# Changes to an antibody Fv against a DUF3006 protein

The target was a DUF3006 domain-containing protein from Halobacteriales, possibly a single domain of it. The site combined strands bearing acidic and hydrophobic side chains with a helix and the loop following it.

Target sequence: MTADGSNVADGRYTAVLDRFETTDGGEELAVLLLESGDEVVAERAIPTWRLPENARRQDAVLELALRNGYVVSMTYDPETTERRTEEAQSRFDRLAERPGEESGDGNGKS

Starting heavy (HC) and light (LC) variable domains: VH: QVQLVESGGGVAQPGRSLRLSCAASGFTFRRPGMHWVRQAPGKGLEWVAGISYFGLFKYYTDSVKGRFTISRDNSRSTLYLDINSLRAEDTAVYYCARLVRFGRFGFFELWGLGTLVTVSS VL: DIQVTQSPSSLSAFVGDRVTITCRASQGKSNNFNWYQQKPGRAPKLLISSAYYLRRGVPSRFTASGSGTHFTLTISSLQPEDFATYYCQQLDNDLRPAFGGGTKVDIK

The two are predicted to dock like this:
């Protein structure tokens, strides 16, 4: 894998829909982050209408295939999407408190 | 240690160019979105530019569009800001900042100490 | 560009006072709206993320509320270490952050 993400090998990748962008002409693009193992290795923008309808949301996880550098297939993965959403919420909760959340130091002596 | 260190600031004449650098260490650089935020003396924070993970998208505030270029070199864990056609109003401390996201939650989690750019004739 | 208007631009208060800072964005649909504290000569520090979520380690006297385009930060009982400049910041879904103009909180 290259450090700049522009020369990734053809093959299958897990992809995450990171965000949406709008072109000057008003077309909506979905920005996908391609993963290999634990690393984000590439970034691809595609028109939103090319995505499965049920995957047209931030943090949707897809399996996709590259051929000659182009995205040639995409399949939504709803189970992984749900699991990662819960994990992201859990990581955020470690950095920040919801309103009314107590500290964790209990009633005993420390 | 997780840190961001800016460099390349200094005194310059109007119309000249500068390159600011931001060296990142202690984290995987290519995952976060990276941004430049500036603060003129005695003034508030102004977001200047942002760049996506691999530079596919670059964003600029209107006042610098066409004059500033943001870039990154992920192999060197370095963010750049090329400031061309410097103007007096570009005088500011320039901060490098890391944006983090956890699902829909995003914020500037890590900031450098800043580098001062002074534009004077 | 999204405009964020913050008020007041400055205030003076006694230790123990309740202070409220308000921000309005020209547009926006998300609660991804953050609050930062900045002391002289230092970079900003996150207080509250996503409208309501207090960063761990930040005192509970800091609270925030709001939705859509109108947000507030409240310090329920001002302490000596709270004299600083406060910024709100909107981060919408296209990663184009916008800061408010800041509110300087001075000791009276």
């Amino acid at each position: 894998m290259t450090a700049d993400g522009s020369n990734v090998a053809d093959g299958r990748y897990t992809a995450v829909l990171d965000r949406f962008e709008t072109t000057d002409g008003g077309e909506e693009l979905a920005v996908l982050l391609l993963e290999s193992g634990d690393e984000v290795v590439a970034e691809r923008a595609i028109p939103t209408w090319r995505l499965p309808e049920n995957a047209r949301r931030q943090d949707a996880v897809l399996e996709l295939a590259l051929r000659n550098g182009y995205v040639v297939s995409m399949t939504y993965d709803p189970e992984t999407t749900e699991r990662r959403t819960e994990e992201a919420q859990s990581r955020f909760d470690r950095l920040a408190e919801r309103p009314g959340e107590e500290s964790g130091d209990g009633n005993g002596k420390s | 240690q997780v840190q961001l260190v800016e460099s390349g600031g200094g005194v310059a004449q109007p119309g000249r160019s500068l390159r600011l650098s931001c060296a990142a260490s202690g984290f995987t650089f290519r995952r976060p979105g990276m941004h430049w935020v500036r603060q003129a003396p005695g003034k508030g924070l102004e977001w200047v530019a942002g760049i996506s993970y691999f530079g596919l998208f670059k964003y600029y505030t209107d006042s610098v569009k066409g004059r500033f270029t943001i870039s990154r070199d992920n192999s060197r864990s370095t963010l750049y800001l090329d400031i061309n056609s410097l103007r007096a109003e570009d005088t500011a401390v320039y901060y490098c900042a890391r944006l983090v996201r956890f699902g829909r939650f995003g914020f500037f989690e890590l900031w450098g100490l800043g580098t001062l750019v002074t534009v004077s004739s | 560009d999204i405009q964020v208007t913050q008020s007041p631009s400055s205030l003076s208060a006694f230790v123990g006072d309740r202070v409220t800072i308000t921000c309005r964005a020209s547009q926006g649909k998300s609660n991804n709206f953050n609050w930062y504290q900045q002391k002289p000569g230092r970079a900003p520090k996150l207080l509250i993320s996503s409208a309501y979520y207090l960063r761990r380690g930040v005192p509970s006297r800091f609270t925030a509320s709001g939705s859509g385009t109108h947000f507030t930060l409240t310090i329920s009982s001002l302490q000596p270490e709270d004299f600083a400049t406060y910024y709100c910041q909107q981060l919408d879904n296209d990663l184009r952050p916008a800061f408010g103009g800041g509110t300087k909180v001075d000791i009276k």

Numbering is sequential along each chain, and residues without an HC or LC label belong to the target. All structures and binding effects here were predicted, and none was measured.

Initially, CDR-H2 lay against the strands around Val40 and Glu43, CDR-H3 covered Phe92 on the helix, and CDR-L2 followed the chain onward to Pro99. Each variant was compared with the parent sequence, the best design up to that point.

## HC Phe54Val with LC Tyr52Arg, Arg55Leu and Asp94Tyr

Computed binding went up, and this variant became the parent sequence. In CDR-H2, HC Val54 still touched Val40 through Glu43, but lacked the phenylalanine's reach to Asp4 and Gly5 and its backbone hydrogen bond to Glu43. LC Arg52 kept the Pro99 contact, while LC Leu55 and LC Tyr94 only grazed the target. Elsewhere, HC Arg31 gained a salt bridge to Glu35 and HC Tyr53 a hydrogen bond to Asp18, although LC Arg56 lost its bridge to Glu97. Better pairing with the acidic strands may have helped, but no single change could be credited.

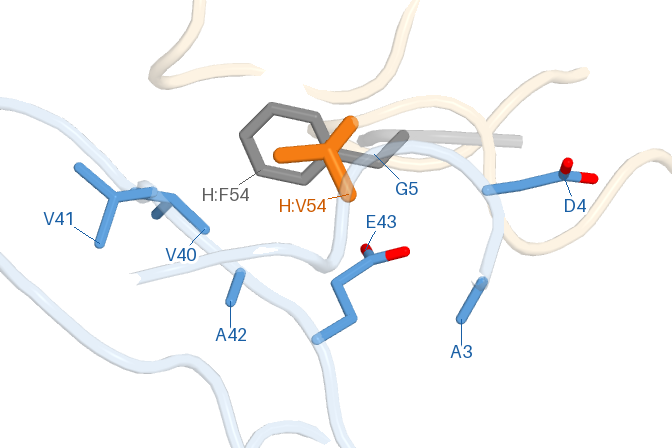
HC Phe54Val near Asp4, Gly5 and Val40 through Glu43, with the old side chain gray, the new one orange and target residues blue. In every panel, a dashed line is a polar contact in that particular model; only those that persist from model to model count as bonds in the text.

## HC Tyr53Leu with LC Arg56Asn

This variant was expected to be a weaker binder and was dropped. HC Tyr53 had hydrogen-bonded to Asp18 and Glu43 and lain against Leu33 and Val40; leucine kept only Val40. In CDR-L2, LC Asn56 retained the backbone bond to Leu95 but bonded to the backbone of Arg94 instead of Asp93. The HC Arg31 bridge to Glu35 also disappeared. Leaving these carboxylates without their partners plausibly contributed.

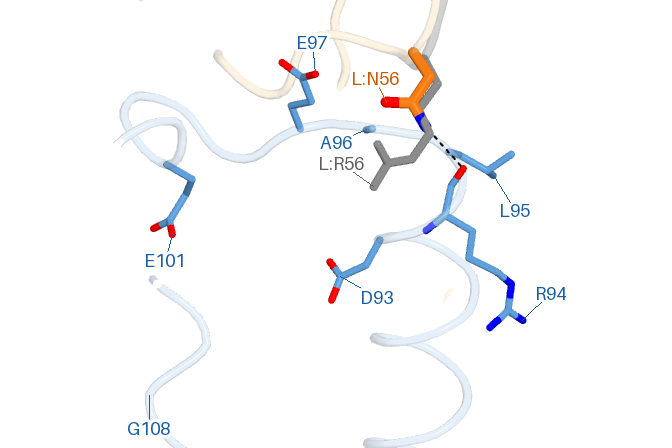
LC Arg56Asn beside target residues Asp93 through Glu97.

## HC Phe57His with LC Leu54Ile

Computed binding fell sharply. HC Phe57 had rested on Val31, and histidine kept that contact while adding hydrogen bonds to Glu21 and Glu43. LC Ile54 preserved the backbone bond to Glu97. However, HC Tyr53 lost its bonds to Asp18 and Glu43, so the new polar contacts may have come at the expense of more useful ones.

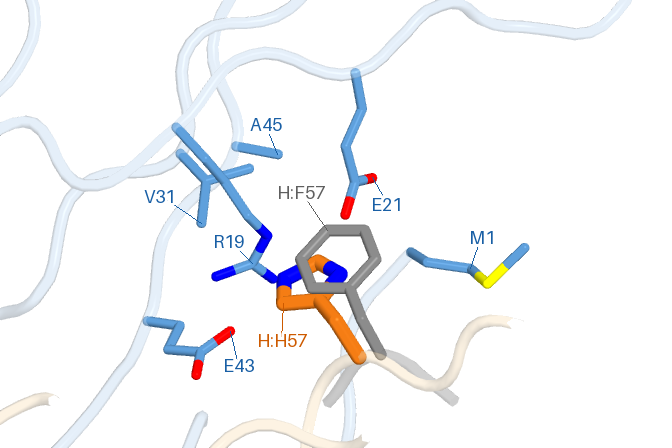
HC Phe57His among Arg19, Glu21, Val31 and Glu43.

## HC Arg101Ser with LC Arg56His

The result was expected to be a much weaker binder, and it could not be placed reliably on the target. In the parent sequence, HC Arg101 of CDR-H3 had formed salt bridges with Asp18 and Asp59, while LC Arg56 had bonded to the backbone at the helix end. Serine lacks the charge and reach to bridge those aspartates, though either change could have caused the loss.

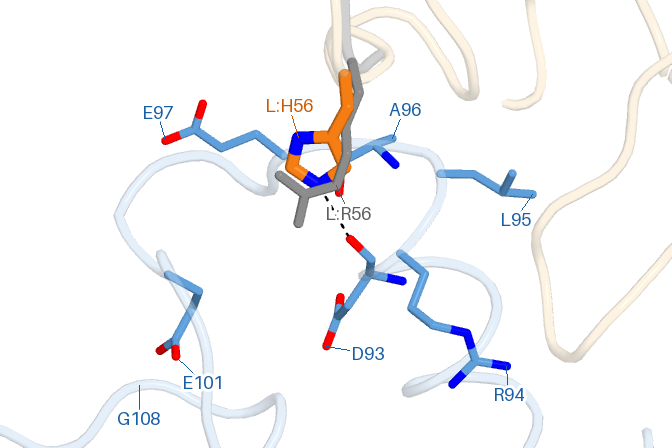
LC Arg56His with target residues Asp93 through Glu97.

## LC Arg56Met and Tyr94Asn

Computed binding went down steeply. LC Met56 kept the backbone bond to Leu95, but its side chain could not donate a hydrogen bond to the Asp93 backbone. Neighboring LC Arg52 and LC Tyr53 lost contact with Pro99. Since LC position 94 was peripheral before and after, a loosened CDR-L2 seemed the likelier cause.

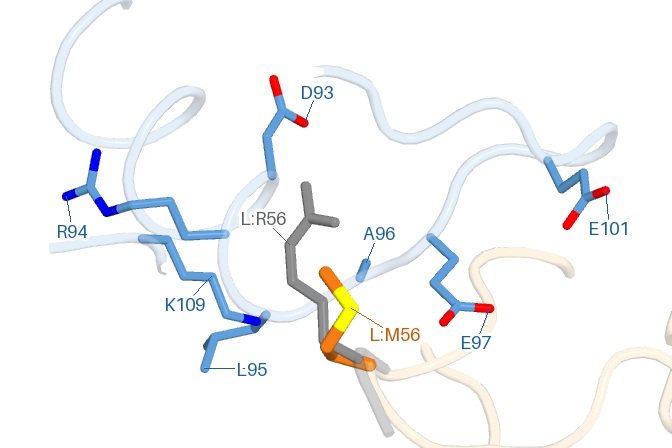
LC Arg56Met near Asp93, Leu95 and Glu97.

## HC Gly33Tyr and Tyr53His

This pair was expected to make a stronger binder and was carried forward. Where glycine had made no lasting contact, HC Tyr33 in CDR-H1 hydrogen-bonded to Asp18 and leaned on Arg19. HC His53 gave up Asp18 but stayed against Leu33 and Val40, and HC Gly55 gained a backbone bond to Glu43. Asp18 thus passed from one tyrosine to another, which may explain why removing HC Tyr53 was tolerated here.

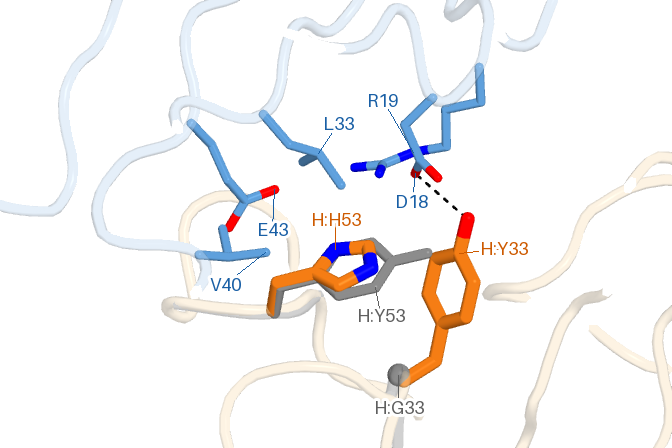
HC Gly33Tyr and Tyr53His around Asp18, Arg19, Leu33, Val40 and Glu43.

## HC Tyr59Phe and Phe102His with LC Arg56Glu and Leu95Gly

Computed binding dropped a long way, leaving no trustworthy pose. The changes removed the HC Tyr59 hydroxyl that had bonded to Glu21, made the helix-contacting HC Phe102 more polar, and reversed the charge of LC Arg56, then paired with Glu97. LC Leu95 had been marginal. Charge repulsion and poorer hydrophobic packing were both plausible but could not be separated.

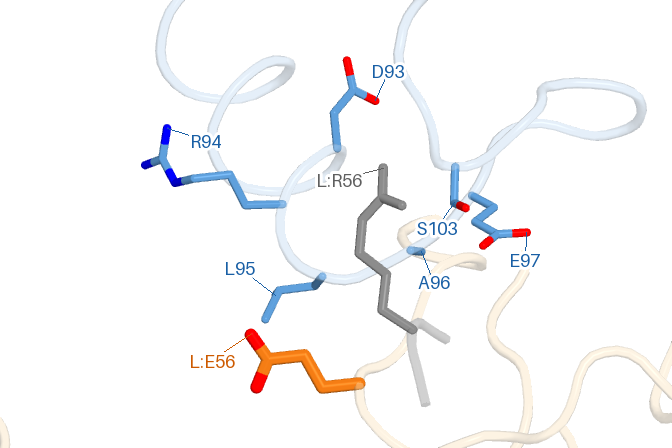
LC Arg56Glu near Asp93 through Glu97, with the variant laid onto the parent sequence's pose.

## HC Arg30Ser and Phe105His

Computed binding rose substantially, making this the parent sequence. In CDR-H1, HC Ser30 replaced a salt bridge to Glu39 with a hydrogen bond, kept the bond to the Val40 backbone and added packing against Val40. HC Thr28 gained a hydrogen bond to Asp38. HC His105 touched Phe92 as phenylalanine had. A small polar residue may have let CDR-H1 settle closer, although neither change was tried alone.

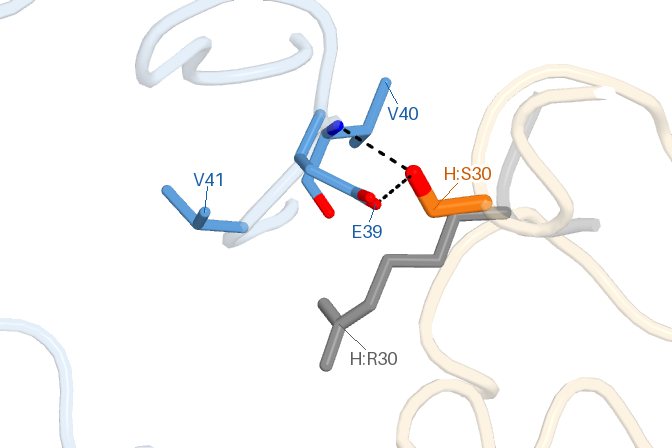
HC Arg30Ser beside Glu39, Val40 and Val41.

## HC Ser30Tyr and Phe102Trp

These larger side chains were expected to give a weaker binder and were not kept. HC Tyr30 touched Glu39 and Val40 without serine's hydrogen bonds, and HC Thr28 lost Asp38. HC Trp102 covered the same helix residues as phenylalanine: Ala88, Arg91, Phe92 and Leu95. The pattern again suggested that bulk at HC position 30 hindered CDR-H1.

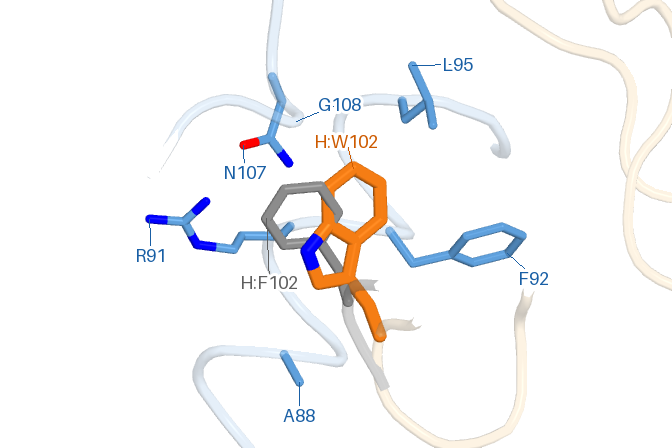
HC Phe102Trp against Ala88, Arg91, Phe92 and Leu95.

## HC Arg101Met and Gly103Asn with LC Tyr53Leu and Arg56Ser

This variant was expected to be a far weaker binder. HC Met101 lost the bridges to Asp18 and Asp59, and HC Asn103 only brushed Gln89. LC Leu53 kept Phe92 but not Arg98 or Pro99, while LC Ser56 lost the arginine's hydrogen bonds. HC Phe102 also slipped off Arg91 and Leu95. The grip on both strands and helix had apparently loosened.

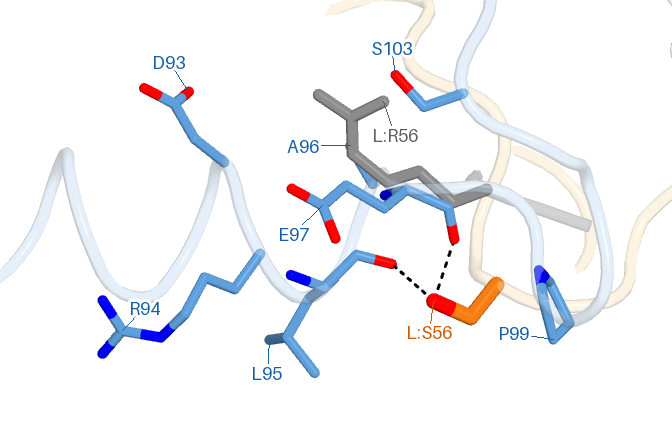
LC Arg56Ser near Asp93 through Glu97 and Pro99.

## HC Gly103Thr with LC Tyr53Val

Computed binding was essentially unchanged, so the parent sequence stayed. Glycine had hardly met the target, whereas HC Thr103 hydrogen-bonded to Gln58 and Gln89 and touched Ala88. LC Val53 kept Phe92 but lost Arg98 and Pro99, and LC Arg56 lost its Asp93 bond. Gains in CDR-H3 may have offset losses in CDR-L2.

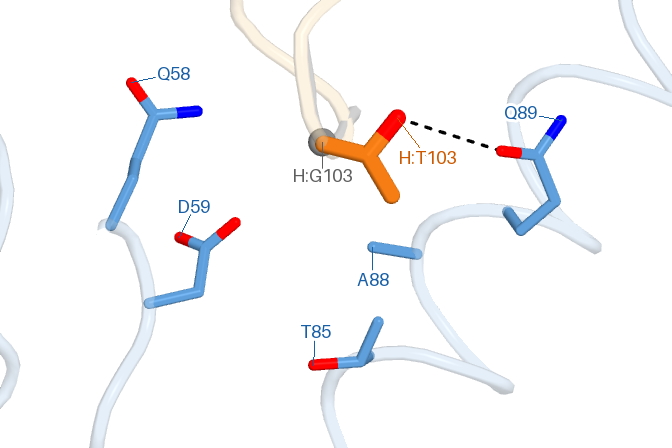
HC Gly103Thr among Gln58, Ala88 and Gln89.

## LC Arg52Phe, Tyr53Leu, Leu54Phe and Leu95Val

Computed binding went down with this set. LC Phe52 lost Pro99, and LC Leu53 reached only Phe92. LC Phe54 kept the backbone bond to Glu97 and added packing there, while LC Val95 met Arg19. LC Arg56 again lost its Asp93 bond. New heavy-chain bonds to Arg19 apparently did not make up for the thinner CDR-L2 contact.

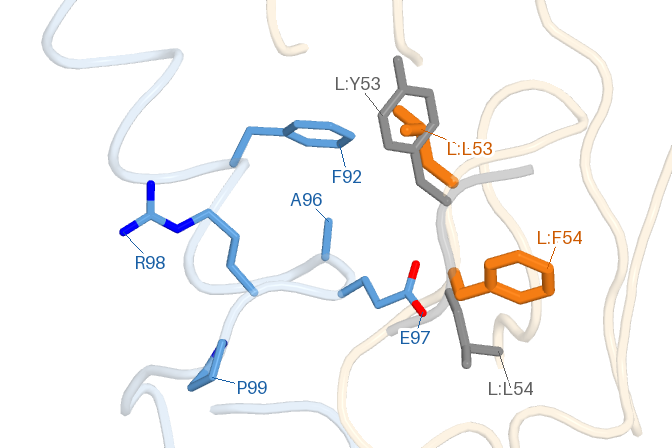
LC Tyr53Leu and Leu54Phe beside Phe92 and Ala96 through Pro99.

## HC Arg31Glu and Tyr33Phe

A weaker binder was expected from this pair. HC Arg31 had bridged to Glu35, bonded to the Asp38 backbone and touched Val40. Glutamate made no stable contact, probably repelled by this acidic patch, even though the change removed a positive charge near Arg84. HC Phe33, lacking the hydroxyl, lost Asp18 and rested on Arg19.

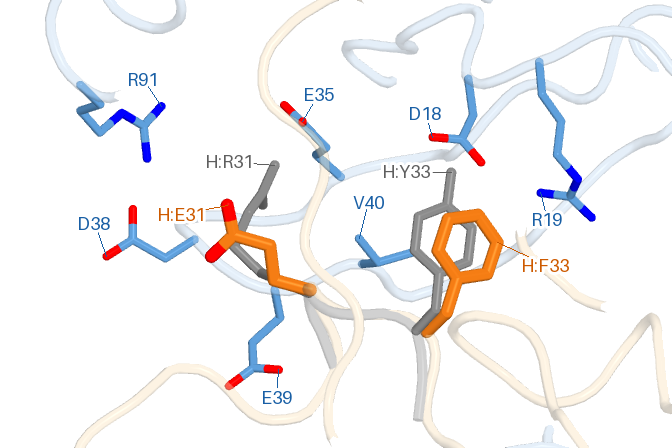
HC Arg31Glu and Tyr33Phe near Asp18, Arg19, Glu35, Asp38 and Val40.

## HC Arg31Lys and Tyr33Gly

Here too, computed binding declined. HC Lys31 stayed positive but paired with Asp38, giving up Glu35 and Val40. HC Gly33 had no side chain to reach Asp18. This variant and the preceding one both lost the Glu35 and Asp18 interactions, so their separate importance remained unresolved.

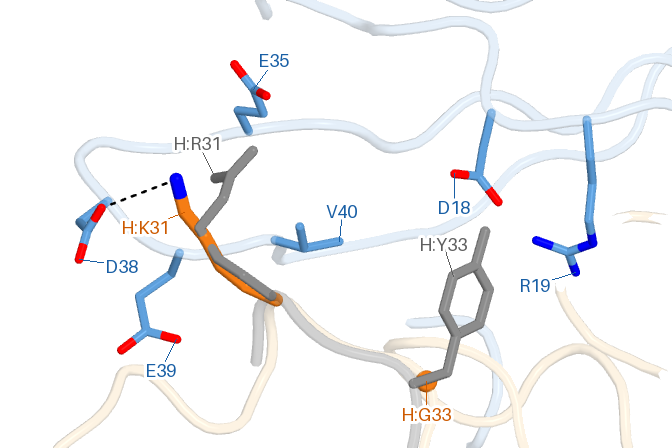
HC Arg31Lys and Tyr33Gly near Asp18, Glu35, Asp38 and Val40.

## HC Ser52Arg and Gly55Arg

The added arginines were expected to yield a weaker binder. HC Ser52 and the HC Gly55 backbone had both hydrogen-bonded to Glu43, and both bonds vanished. HC Arg52 bridged to Asp18 but sat near the like-charged Arg19, while HC Arg55 reached Asp4. Neighboring contacts with Leu33 and Val40 were also lost, suggesting that the bulk displaced CDR-H2.

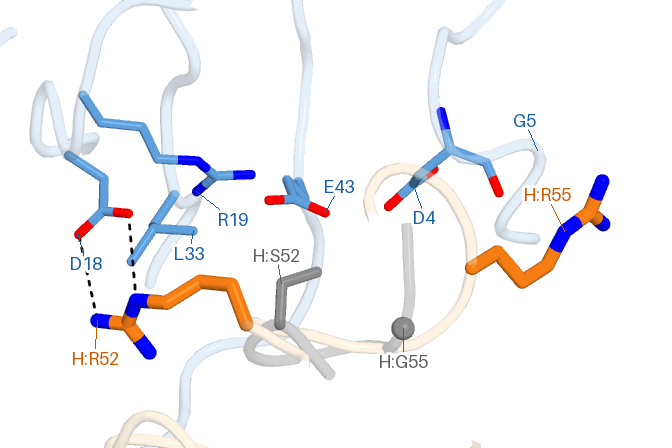
HC Ser52Arg and Gly55Arg among Asp4, Asp18, Arg19, Leu33 and Glu43.

## The final design and the target's preferences

The best design came from the HC Arg30Ser and Phe105His variant. It also carried HC Gly33Tyr, Tyr53His and Phe54Val, and LC Tyr52Arg, Arg55Leu and Asp94Tyr. It had a confidently modelled interface and was expected to be a much stronger binder than the starting antibody.

Final sequence: VH: QVQLVESGGGVAQPGRSLRLSCAASGFTFSRPYMHWVRQAPGKGLEWVAGISHVGLFKYYTDSVKGRFTISRDNSRSTLYLDINSLRAEDTAVYYCARLVRFGRHGFFELWGLGTLVTVSS VL: DIQVTQSPSSLSAFVGDRVTITCRASQGKSNNFNWYQQKPGRAPKLLISSARYLLRGVPSRFTASGSGTHFTLTISSLQPEDFATYYCQQLDNYLRPAFGGGTKVDIK

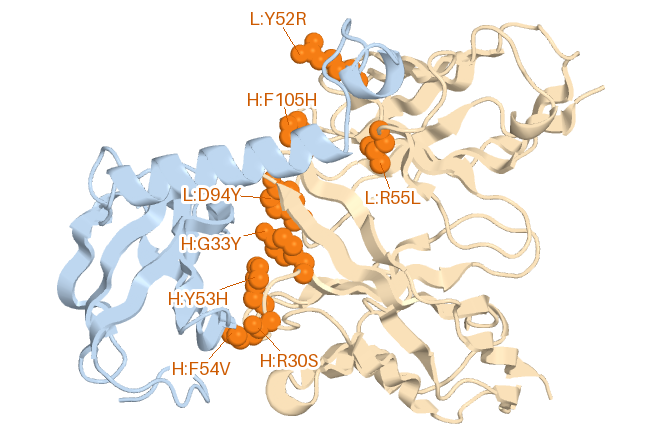
The final complex, with the target pale blue, the binder pale orange and side chains that differ from the start as orange spheres.

Because changes always came in groups, preferences at single positions remained inferences. On the acidic face, the predictions favored well-placed donors: HC Arg101 for Asp18 and Asp59, HC Tyr33 for Asp18, and HC Arg31 for Glu35. Small residues suited the close approaches, with HC Ser30 at Glu39 and Val40, and HC Ser52 and Gly55 at Glu43. HC His53, Val54 and Phe57 covered the hydrophobic strand residues.

On the helix, they favored aromatic rings around Phe92, from HC Phe102, His105 and Phe107. LC Tyr53 extended that contact to Pro99, although valine was tolerated alongside HC Thr103. At the helix end they favored LC Arg56, whose long side chain could donate to the target's backbone; every variant replacing it had lower computed binding.

The predictions argued against bulk at HC positions 30, 52 and 55, acidic residues facing Glu35 or Glu97, and loss of the charge at HC position 101. New hydrogen bonds or salt bridges did not raise computed binding when they displaced the established contacts with Asp18 and Glu43.